User: The target, the ribosomal processing cysteine protease Prp from Levilactobacillus bambusae, offers helices on which greasy side chains and bare glycines lie beside charged groups. How does a minibinder cover such a mixed surface?

Target: MNLILTLIRMNRRDTVIHVKMDRTETQARISIYGHAMQAPYGNDIVCAGISTLFTGVANYLSHATADLHPNESIVTAVDLDAGDERLLSMFRETVAEIAMAYPNNVELWTWSDGDGRQE

Starting binder: MSSAVAPLLLLILFVMANPGENVDEEMEEMVSEIVESVDDPEEMKEYAELIFELVMKAVEPDEEIEKLIKKLKKKFLKKLEKKAEEESS

The two are predicted to dock like this:
């Protein structure tokens, strides 16, 4: 038995955390909801992982503003440099992998500039 | 590829939730499995440094937990570096 799969199976919560990533030419926005923004270790390691990653990314984006509400947290980043782009790609890929492993606990929605064609 | 980032993150959080002595042996096995799955050790080294830094900043762990995270980081990077050397020779 792969020990990493064992870690994934130890998640006993039935909550769904929703992660939404919106992108325009000038801004990136990440929002999460369905889980309180607390950084506990304990009995919902998947939710804790998403929350920790979100908080860390929000702190390391060069020009970001965070809106923290009891039921939704949003970070909006502007003036993205190459480091910011790598960070956002890492966030998206990591959350996508967790959502694939735990589809009943994590939903990831990605959206790019919705009214225009991009090249 | 970069698929090892999610398992590393979850391992870090698991270690933080279970700081007992028996975790050291399980940590070694889990680190080895994660490192074995890495396609590009140099790229993963950059992501690993970032993930450890993000966790430290986001969680702000106490001294005891910080020590465990640093121990895990050293083990992970050492094995990753060893894998990179094996692939270049």
């Amino acid at each position: 038995m792969n020990l990493i799969l064992t870690l994934i199976r130890m998640n006993r919560r039935d909550t769904v955390i929703h992660v939404k990533m919106d992108r325009t030419e000038t801004q990136a926005r990440i929002s999460i909801y369905g889980h309180a923004m607390q950084a506990p270790y304990g009995n919902d390691i998947v939710c804790a992982g998403i929350s920790t990653l979100f908080t860390g990314v929000a702190n390391y984006l060069s020009h970001a503003t965070a809106d923290l509400h009891p039921n939704e947290s949003i970070v909006t980043a502007v003036d993205l440099d190459a480091g910011d782009e790598r960070l956002l790609s890492m966030f998206r890929e990591t959350v996508a992998e967790i959502a694939m492993a735990y589809p009943n606990n994590v939903e990831l929605w990605t959206w790019s500039d919705g009214d225009g064609r991009q090249e | 590829m970069s698929s090892a980032v999610a398992p590393l993150l979850l391992l870090i959080l698991f270690v933080m939730a279970n700081p007992g002595e028996n975790v050291d042996e399980e940590m070694e096995e889990m680190v080895s499995e994660i490192v074995e799955s890495v396609d590009d050790p140099e790229e993963m080294k950059e992501y690993a440094e970032l993930i450890f830094e993000l966790v430290m900043k986001a969680v702000e762990p106490d001294e005891e937990i910080e020590k465990l995270i640093k121990k895990l980081k050293k083990k992970f990077l050492k094995k990753l570096e060893k894998k990179a050397e094996e692939e270049s020779s």

Advisor: It has to bury nonpolar surface without stranding charges away from water. All structures and outcomes here are computed predictions, untested by experiment. Each binder mutant is compared with the incumbent, the best design so far, and its mutations carry forward only if it takes that place.

User: Glutamate 53 to tyrosine, in helix 3, replaces a residue that lies against target Tyr60 and hydrogen-bonds to it. Is binding up, down or flat?

Advisor: Down sharply, in the prediction. The mutant has no reliable placement, so its contacts are unknown. Perhaps a second ring fits poorly beside that tyrosine.

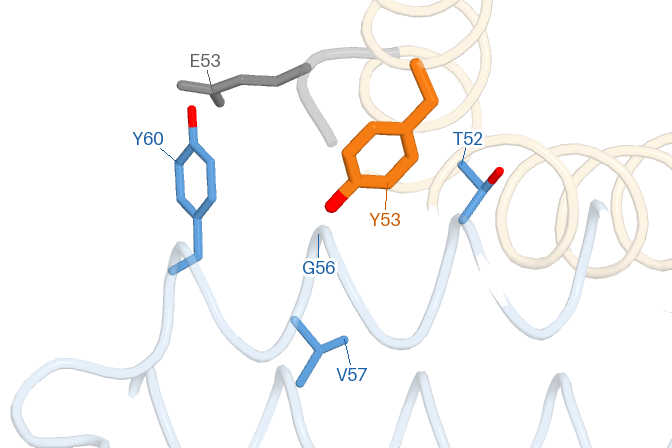
Glutamate 53 to tyrosine is overlaid on the earlier pose, with the old side chain gray, the new orange, and target residues, including Gly56 and Tyr60, blue. Here and below, any dashes link polar atoms that lie close in one sampled model; the text follows the consensus of the predictions, so the two can differ.

User: Would you expect glutamate 26 to methionine to help? This helix 2 residue has no lasting target contact.

Advisor: No, predicted engagement seems unaffected. Methionine finds no partner either, and binder Glu33 loses its hydrogen bond to the backbone of target Leu3 at no apparent cost.

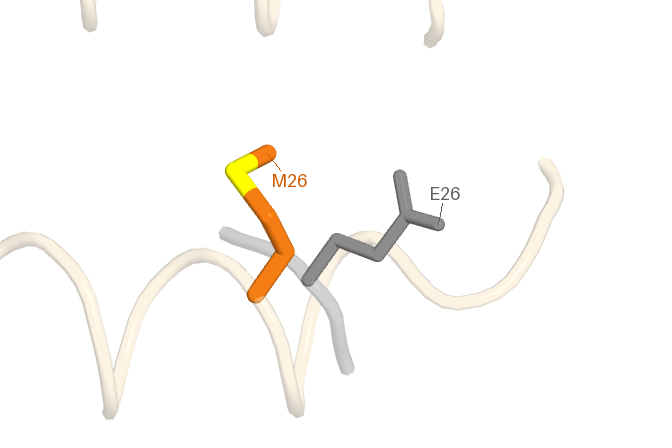
Glutamate 26 to methionine is shown with no target residue near enough to draw.

User: Binder Lys57, in helix 3, rests on target Asn59 and Tyr60. Is binding better after lysine 57 to arginine, or not?

Advisor: Not better; about unchanged, as modelled. Arginine keeps only the Tyr60 contact, but one long cation probably substitutes for another.

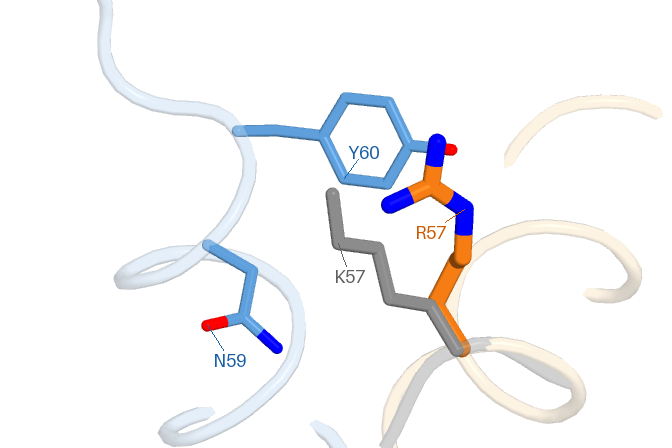
Lysine 57 to arginine appears beside target Asn59 and Tyr60.

User: Phenylalanine 14 to aspartate removes a helix 1 ring touching target Leu7, Met10 and Ile45. Up, down or flat?

Advisor: Flat, by prediction. Aspartate only grazes Ile45 and helix 2 lets go of target Leu3, while binder Leu13 gains target Thr52. The ring's patch seems dispensable.

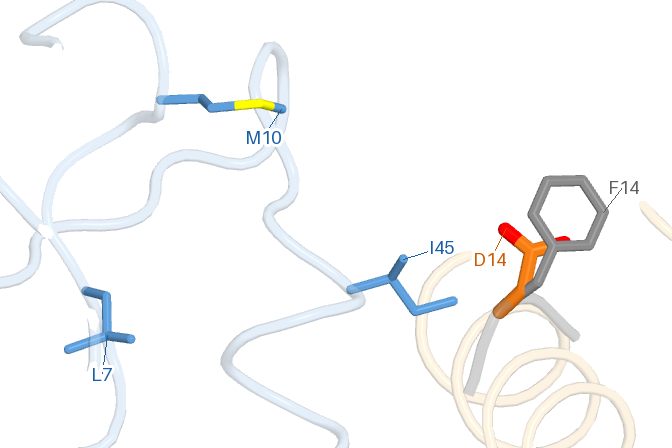
Phenylalanine 14 to aspartate is drawn with target Leu7, Met10 and Ile45.

User: In helix 2, Met30 meets target Leu3 and Leu7. Should methionine 30 to leucine help?

Advisor: No, expected engagement is much the same. Leucine retains only Leu3, again suggesting that this edge contributes little.

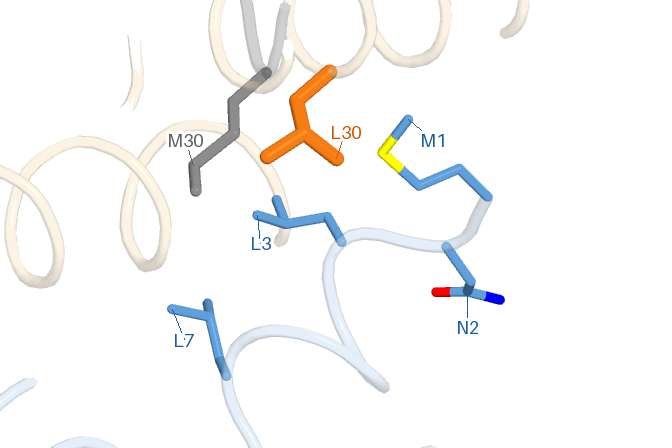
Methionine 30 to leucine is shown near target Leu3 and Leu7.

User: Take alanine 4 to methionine, leucine 9 to isoleucine and phenylalanine 14 to tyrosine, all in helix 1. Ala4 brushes target Glu97, Leu9 covers target Gly49 and Leu53, and Phe14 sits as before. Better, or not?

Advisor: Not. Predicted binding is far worse, with no dependable pose. Branched isoleucine may fit badly against the glycine, but no mutation is isolated.

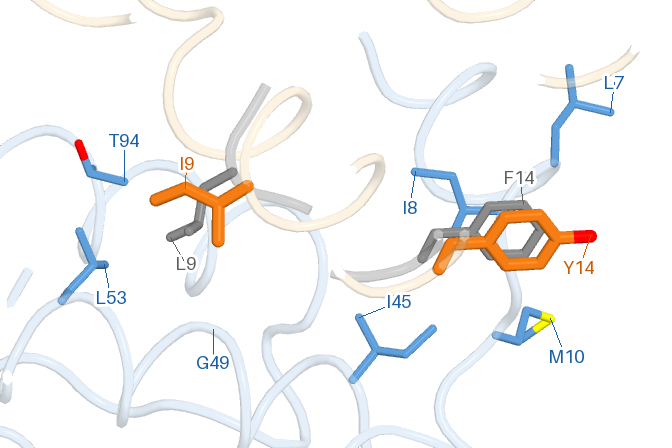
Phenylalanine 14 to tyrosine and leucine 9 to isoleucine appear with target Leu7, Ile45, Gly49 and Leu53.

User: Isoleucine 51 to leucine alters a helix 3 contact with target Met90. Up, down or flat?

Advisor: Up, as predicted here, making this the incumbent. Leu51 only skims target Leu53, so contacts don't explain the gain. Leucine's greater preference for helices might contribute.

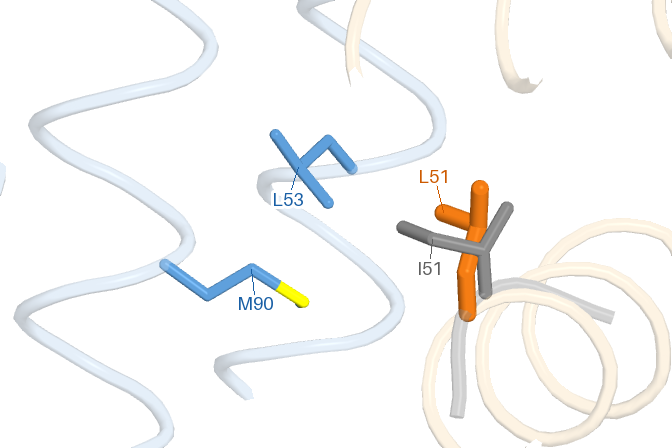
Isoleucine 51 to leucine is drawn with target Leu53 and Met90.

User: Would serine 3 to glycine, leucine 10 to phenylalanine and leucine 54 to alanine help? Ser3, in the opening loop, touches target Glu97. Leu10, in helix 1, grazes target Ile45, Val46 and Ile98. Leu54, in helix 3, meets target Gly56, Tyr60 and Leu87.

Advisor: Yes, they are predicted to help, and all join the incumbent. Phe10 settles against target Ile8, Ile45 and Ile98, and Ala54 keeps Gly56. Gly3 hardly reaches Glu97, which now hydrogen-bonds to the backbone of binder Ala6. The ring may fill spare room, though the credit cannot be divided.

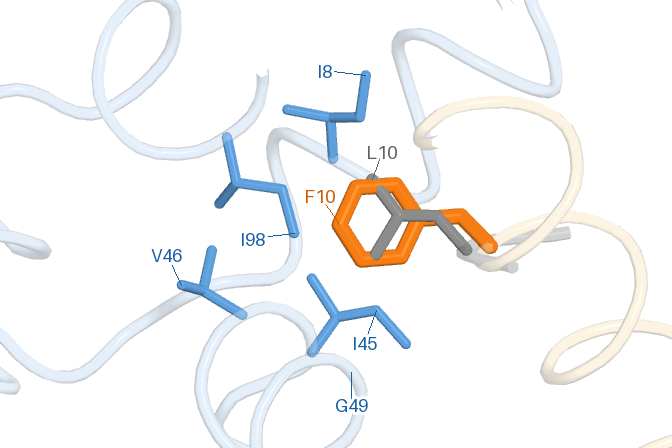
Leucine 10 to phenylalanine is shown among target Ile8, Ile45 and Ile98.

User: Consider phenylalanine 14 to methionine, glutamate 26 to tyrosine and alanine 58 to asparagine. Phe14 now touches target Leu7, Glu26 remains free, and Ala58, in helix 3, lies on target Thr52 and Thr55. Better, or not?

Advisor: Not. Computed binding is much worse. Met14 touches target Ile4 and Leu7, Tyr26 stays free, and Asn58 hydrogen-bonds to Thr52. However, binder Leu50 loses target Met90, and binder Lys57 loses its backbone hydrogen bond to target Asn59. Asparagine possibly nudges helix 3 away, though the other mutations may contribute.

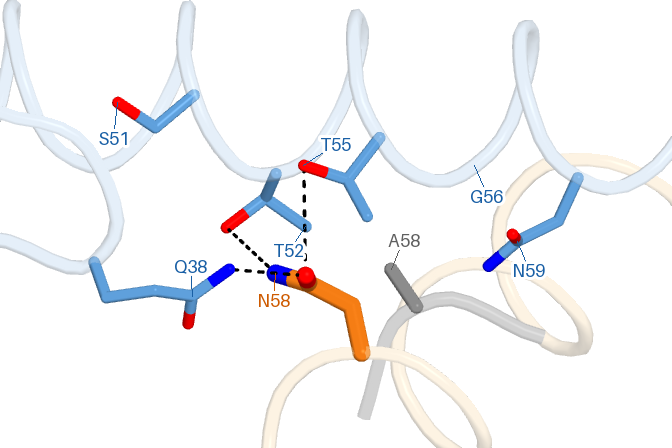
Alanine 58 to asparagine appears near target Thr52, Thr55 and Asn59.

User: What about leucine 50 to glutamate, leucine 51 to methionine and alanine 54 to leucine? Along helix 3, Leu50 contacts target Tyr60, Arg86, Leu87 and Met90, Leu51 now meets that methionine, and Ala54 covers target Gly56. Up, down or flat?

Advisor: Far down in the prediction, with a shifted pose. Met51 and Leu54 reach target Leu53. Glu50 forms a salt bridge with Arg86, while binder Glu46 loses its own. A charge in this greasy spot is a plausible but unproven culprit.

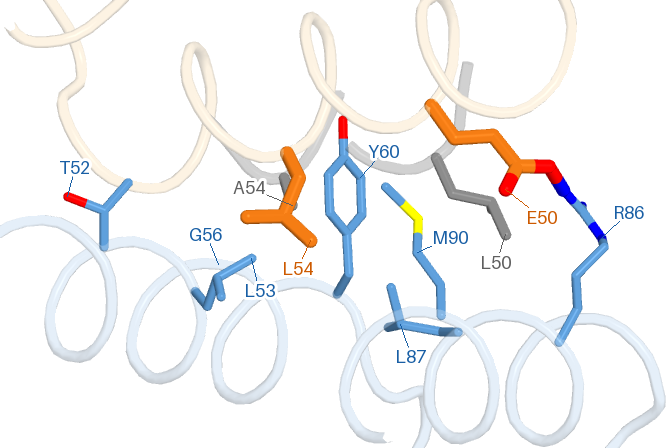
Leucine 50 to glutamate and alanine 54 to leucine are drawn with target Leu53, Gly56, Arg86 and Met90.

User: The binder's first residue leans on target Glu93. Would methionine 1 to serine help?

Advisor: Yes, it is expected to help, and this becomes the incumbent. Serine merely brushes target Glu93 and Glu97. Contacts offer no clear explanation, though a small polar residue may suit these acidic neighbours.

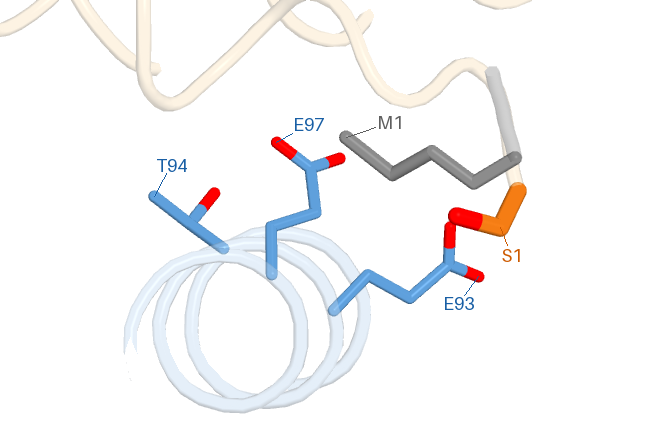
Methionine 1 to serine is shown beside target Glu93, Thr94 and Glu97.

User: Leucine 50 to glycine removes the side chain lying among target Tyr60, Arg86, Leu87 and Met90. Better, or not?

Advisor: Not. Modelled binding is far worse. Glycine scarcely reaches Tyr60, and binder Glu46 loses its salt bridge. Lost burial and a floppier helix probably both matter.

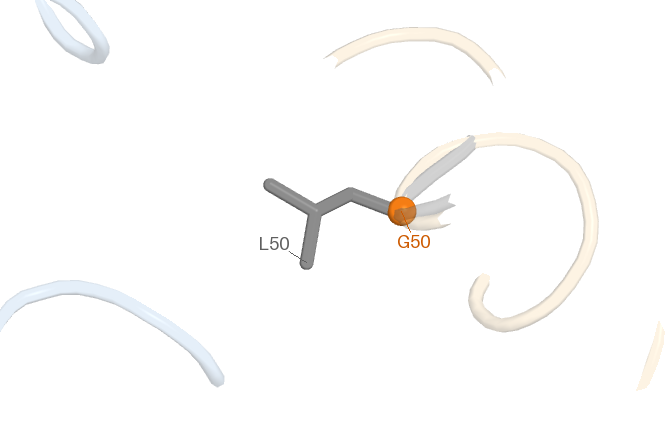
Leucine 50 to glycine is shown with the old binder overlaid on the new pose and no target residue close enough to draw.

User: Alanine 4 to lysine changes a residue just grazing target Glu97. Up, down or flat?

Advisor: Flat, as computed. Lysine also just grazes it and forms no salt bridge, so a nearby opposite charge seems insufficient.

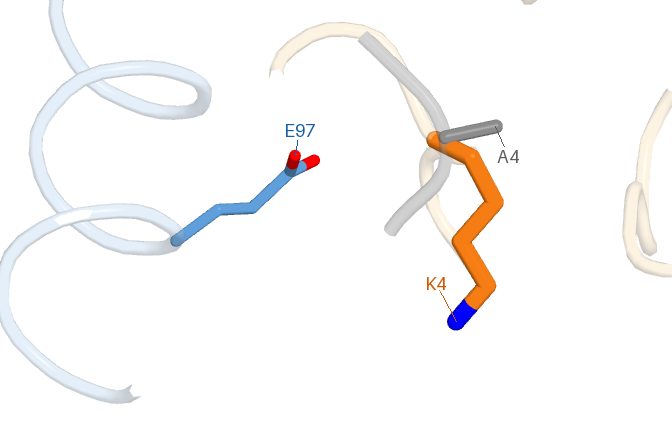
Alanine 4 to lysine appears near target Glu97.

User: Would leucine 51 to alanine help at the contact with target Met90?

Advisor: No, it is predicted to hinder engagement greatly. Alanine hardly reaches Met90, and binder Lys57 loses its backbone hydrogen bond. A methyl group is probably too short here.

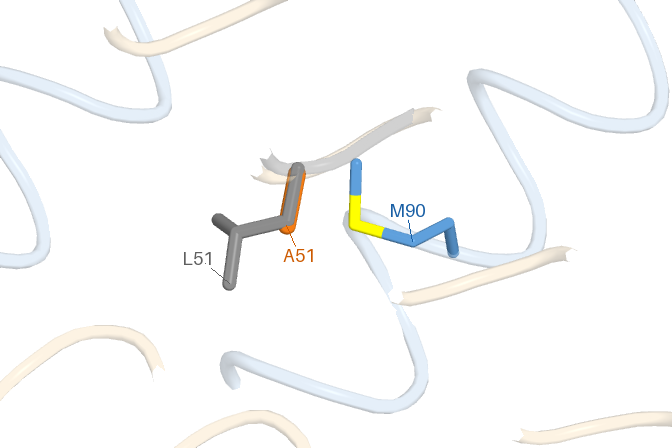
Leucine 51 to alanine is drawn by target Met90, with the old binder overlaid on the new pose.

User: Take leucine 13 to glycine, glutamate 46 to tyrosine and glutamate 53 to isoleucine. Leu13, in helix 1, covers target Ile45, Ala48 and Thr52. In helix 3, Glu46 pairs with target Arg86 and Glu53 touches target Tyr60. Better, or not?

Advisor: Not. Predicted binding is far worse, and no trustworthy pose emerges. Disturbing both helices at once may be too much, but the individual costs are unknown.

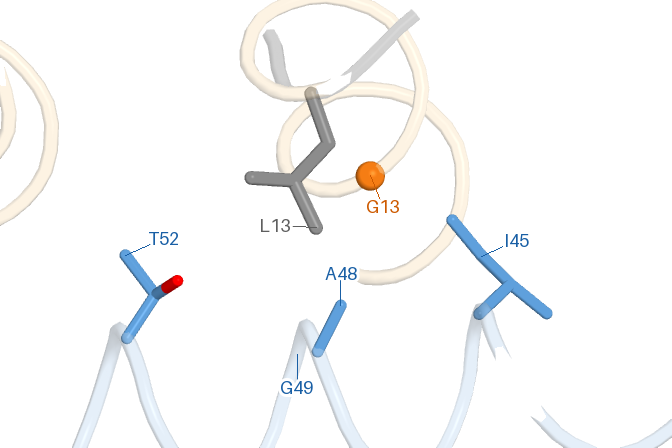
Leucine 13 to glycine is overlaid on the earlier pose near target Ile45, Ala48, Gly49 and Thr52.

User: Glutamate 53 to aspartate shortens the acid resting on target Tyr60. Up, down or flat?

Advisor: Down, by prediction. Aspartate touches Tyr60 and hydrogen-bonds to it, but binder Lys57 loses hold of target Asn59. Glutamate's reach may let both contacts coexist.

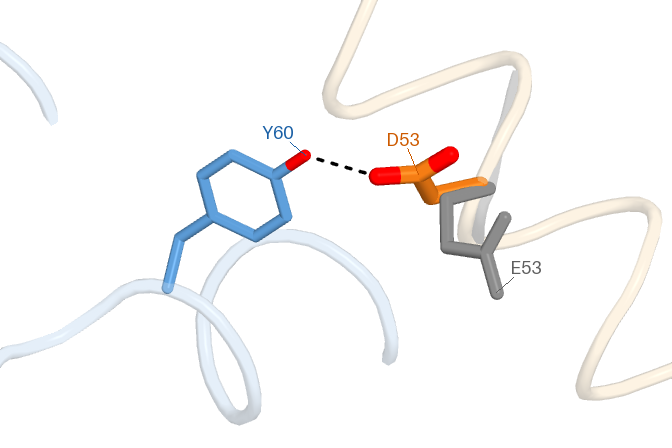
Glutamate 53 to aspartate appears by target Tyr60, with the old binder overlaid on the new pose.

User: Should leucine 51 to phenylalanine help against target Met90?

Advisor: No, it is expected to hinder engagement severely. The ring keeps Met90, but binder Val5 and Ala6 lose their backbone hydrogen bonds to target Glu97. Its bulk may displace helix 1. Alongside alanine and isoleucine, this suggests that leucine's particular size and shape matter.

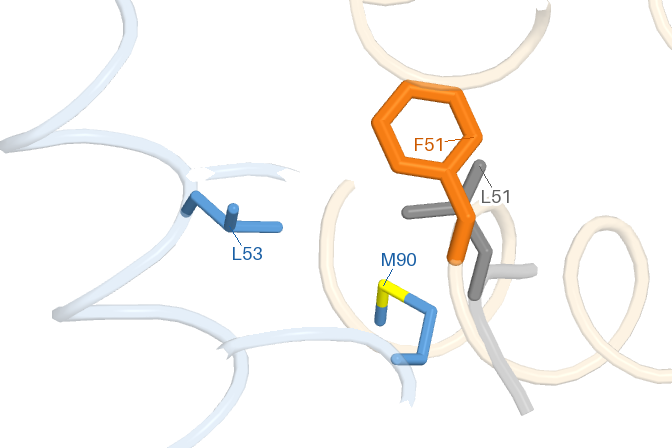
Leucine 51 to phenylalanine is shown with target Leu53 and Met90.

User: Consider alanine 4 to isoleucine, alanine 6 to arginine and phenylalanine 10 to tryptophan. In helix 1, Ala4 skims target Glu97, Ala6 nestles against it with a backbone hydrogen bond, and Phe10 meets target Ile45 and Ile98. Better, or not?

Advisor: Not. Computed binding is much worse, without a credible placement. Every mutation adds bulk, so crowding is plausible, but none can be singled out.

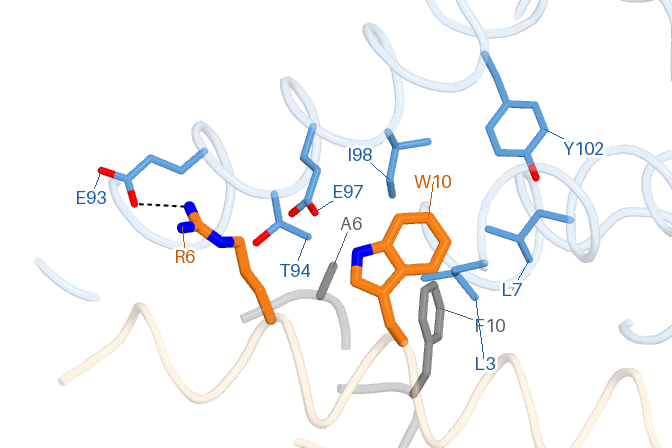
Phenylalanine 10 to tryptophan and alanine 6 to arginine appear near target Glu97, Ile98 and Tyr102.

User: Which design is best overall, and what does this target want?

Advisor: The incumbent, predicted to bind far better than the start. It carries methionine 1 to serine, serine 3 to glycine, leucine 10 to phenylalanine, isoleucine 51 to leucine and leucine 54 to alanine.

Its sequence is: SSGAVAPLLFLILFVMANPGENVDEEMEEMVSEIVESVDDPEEMKEYAELLFEAVMKAVEPDEEIEKLIKKLKKKFLKKLEKKAEEESS

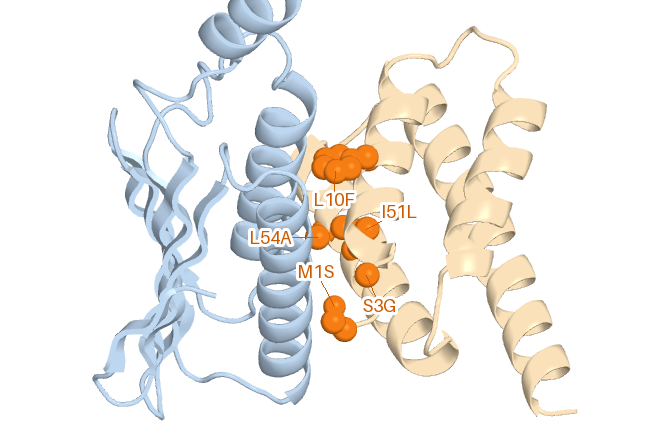
The whole complex shows the target pale blue, the binder pale orange, and side chains changed from the start as orange spheres.

The predictions favor a hydrophobic face built from binder helices 1 and 3. The clearest preferences are leucines at 50 and 51 against target Met90, glutamate at 53 beside target Tyr60, and serine over methionine at 1. With support only from combined mutations, they also favor Leu9, Phe10 and Leu13 over the patch around target Ile45 and Gly49, and small residues at 6, 54 and 58. At the rim, binder Glu46 pairs with target Arg86, binder Tyr47 hydrogen-bonds to target Glu93, and the binder's opening backbone engages target Glu97.

Binder positions 4, 14, 26, 30 and 57 each tolerate the single mutation tried. The predictions disfavor stripping the side chain from 50, shrinking 51 or giving it a ring, and putting tyrosine or aspartate at 53. Less certainly, they argue against charge at 50 and added bulk where the helices approach the target closely.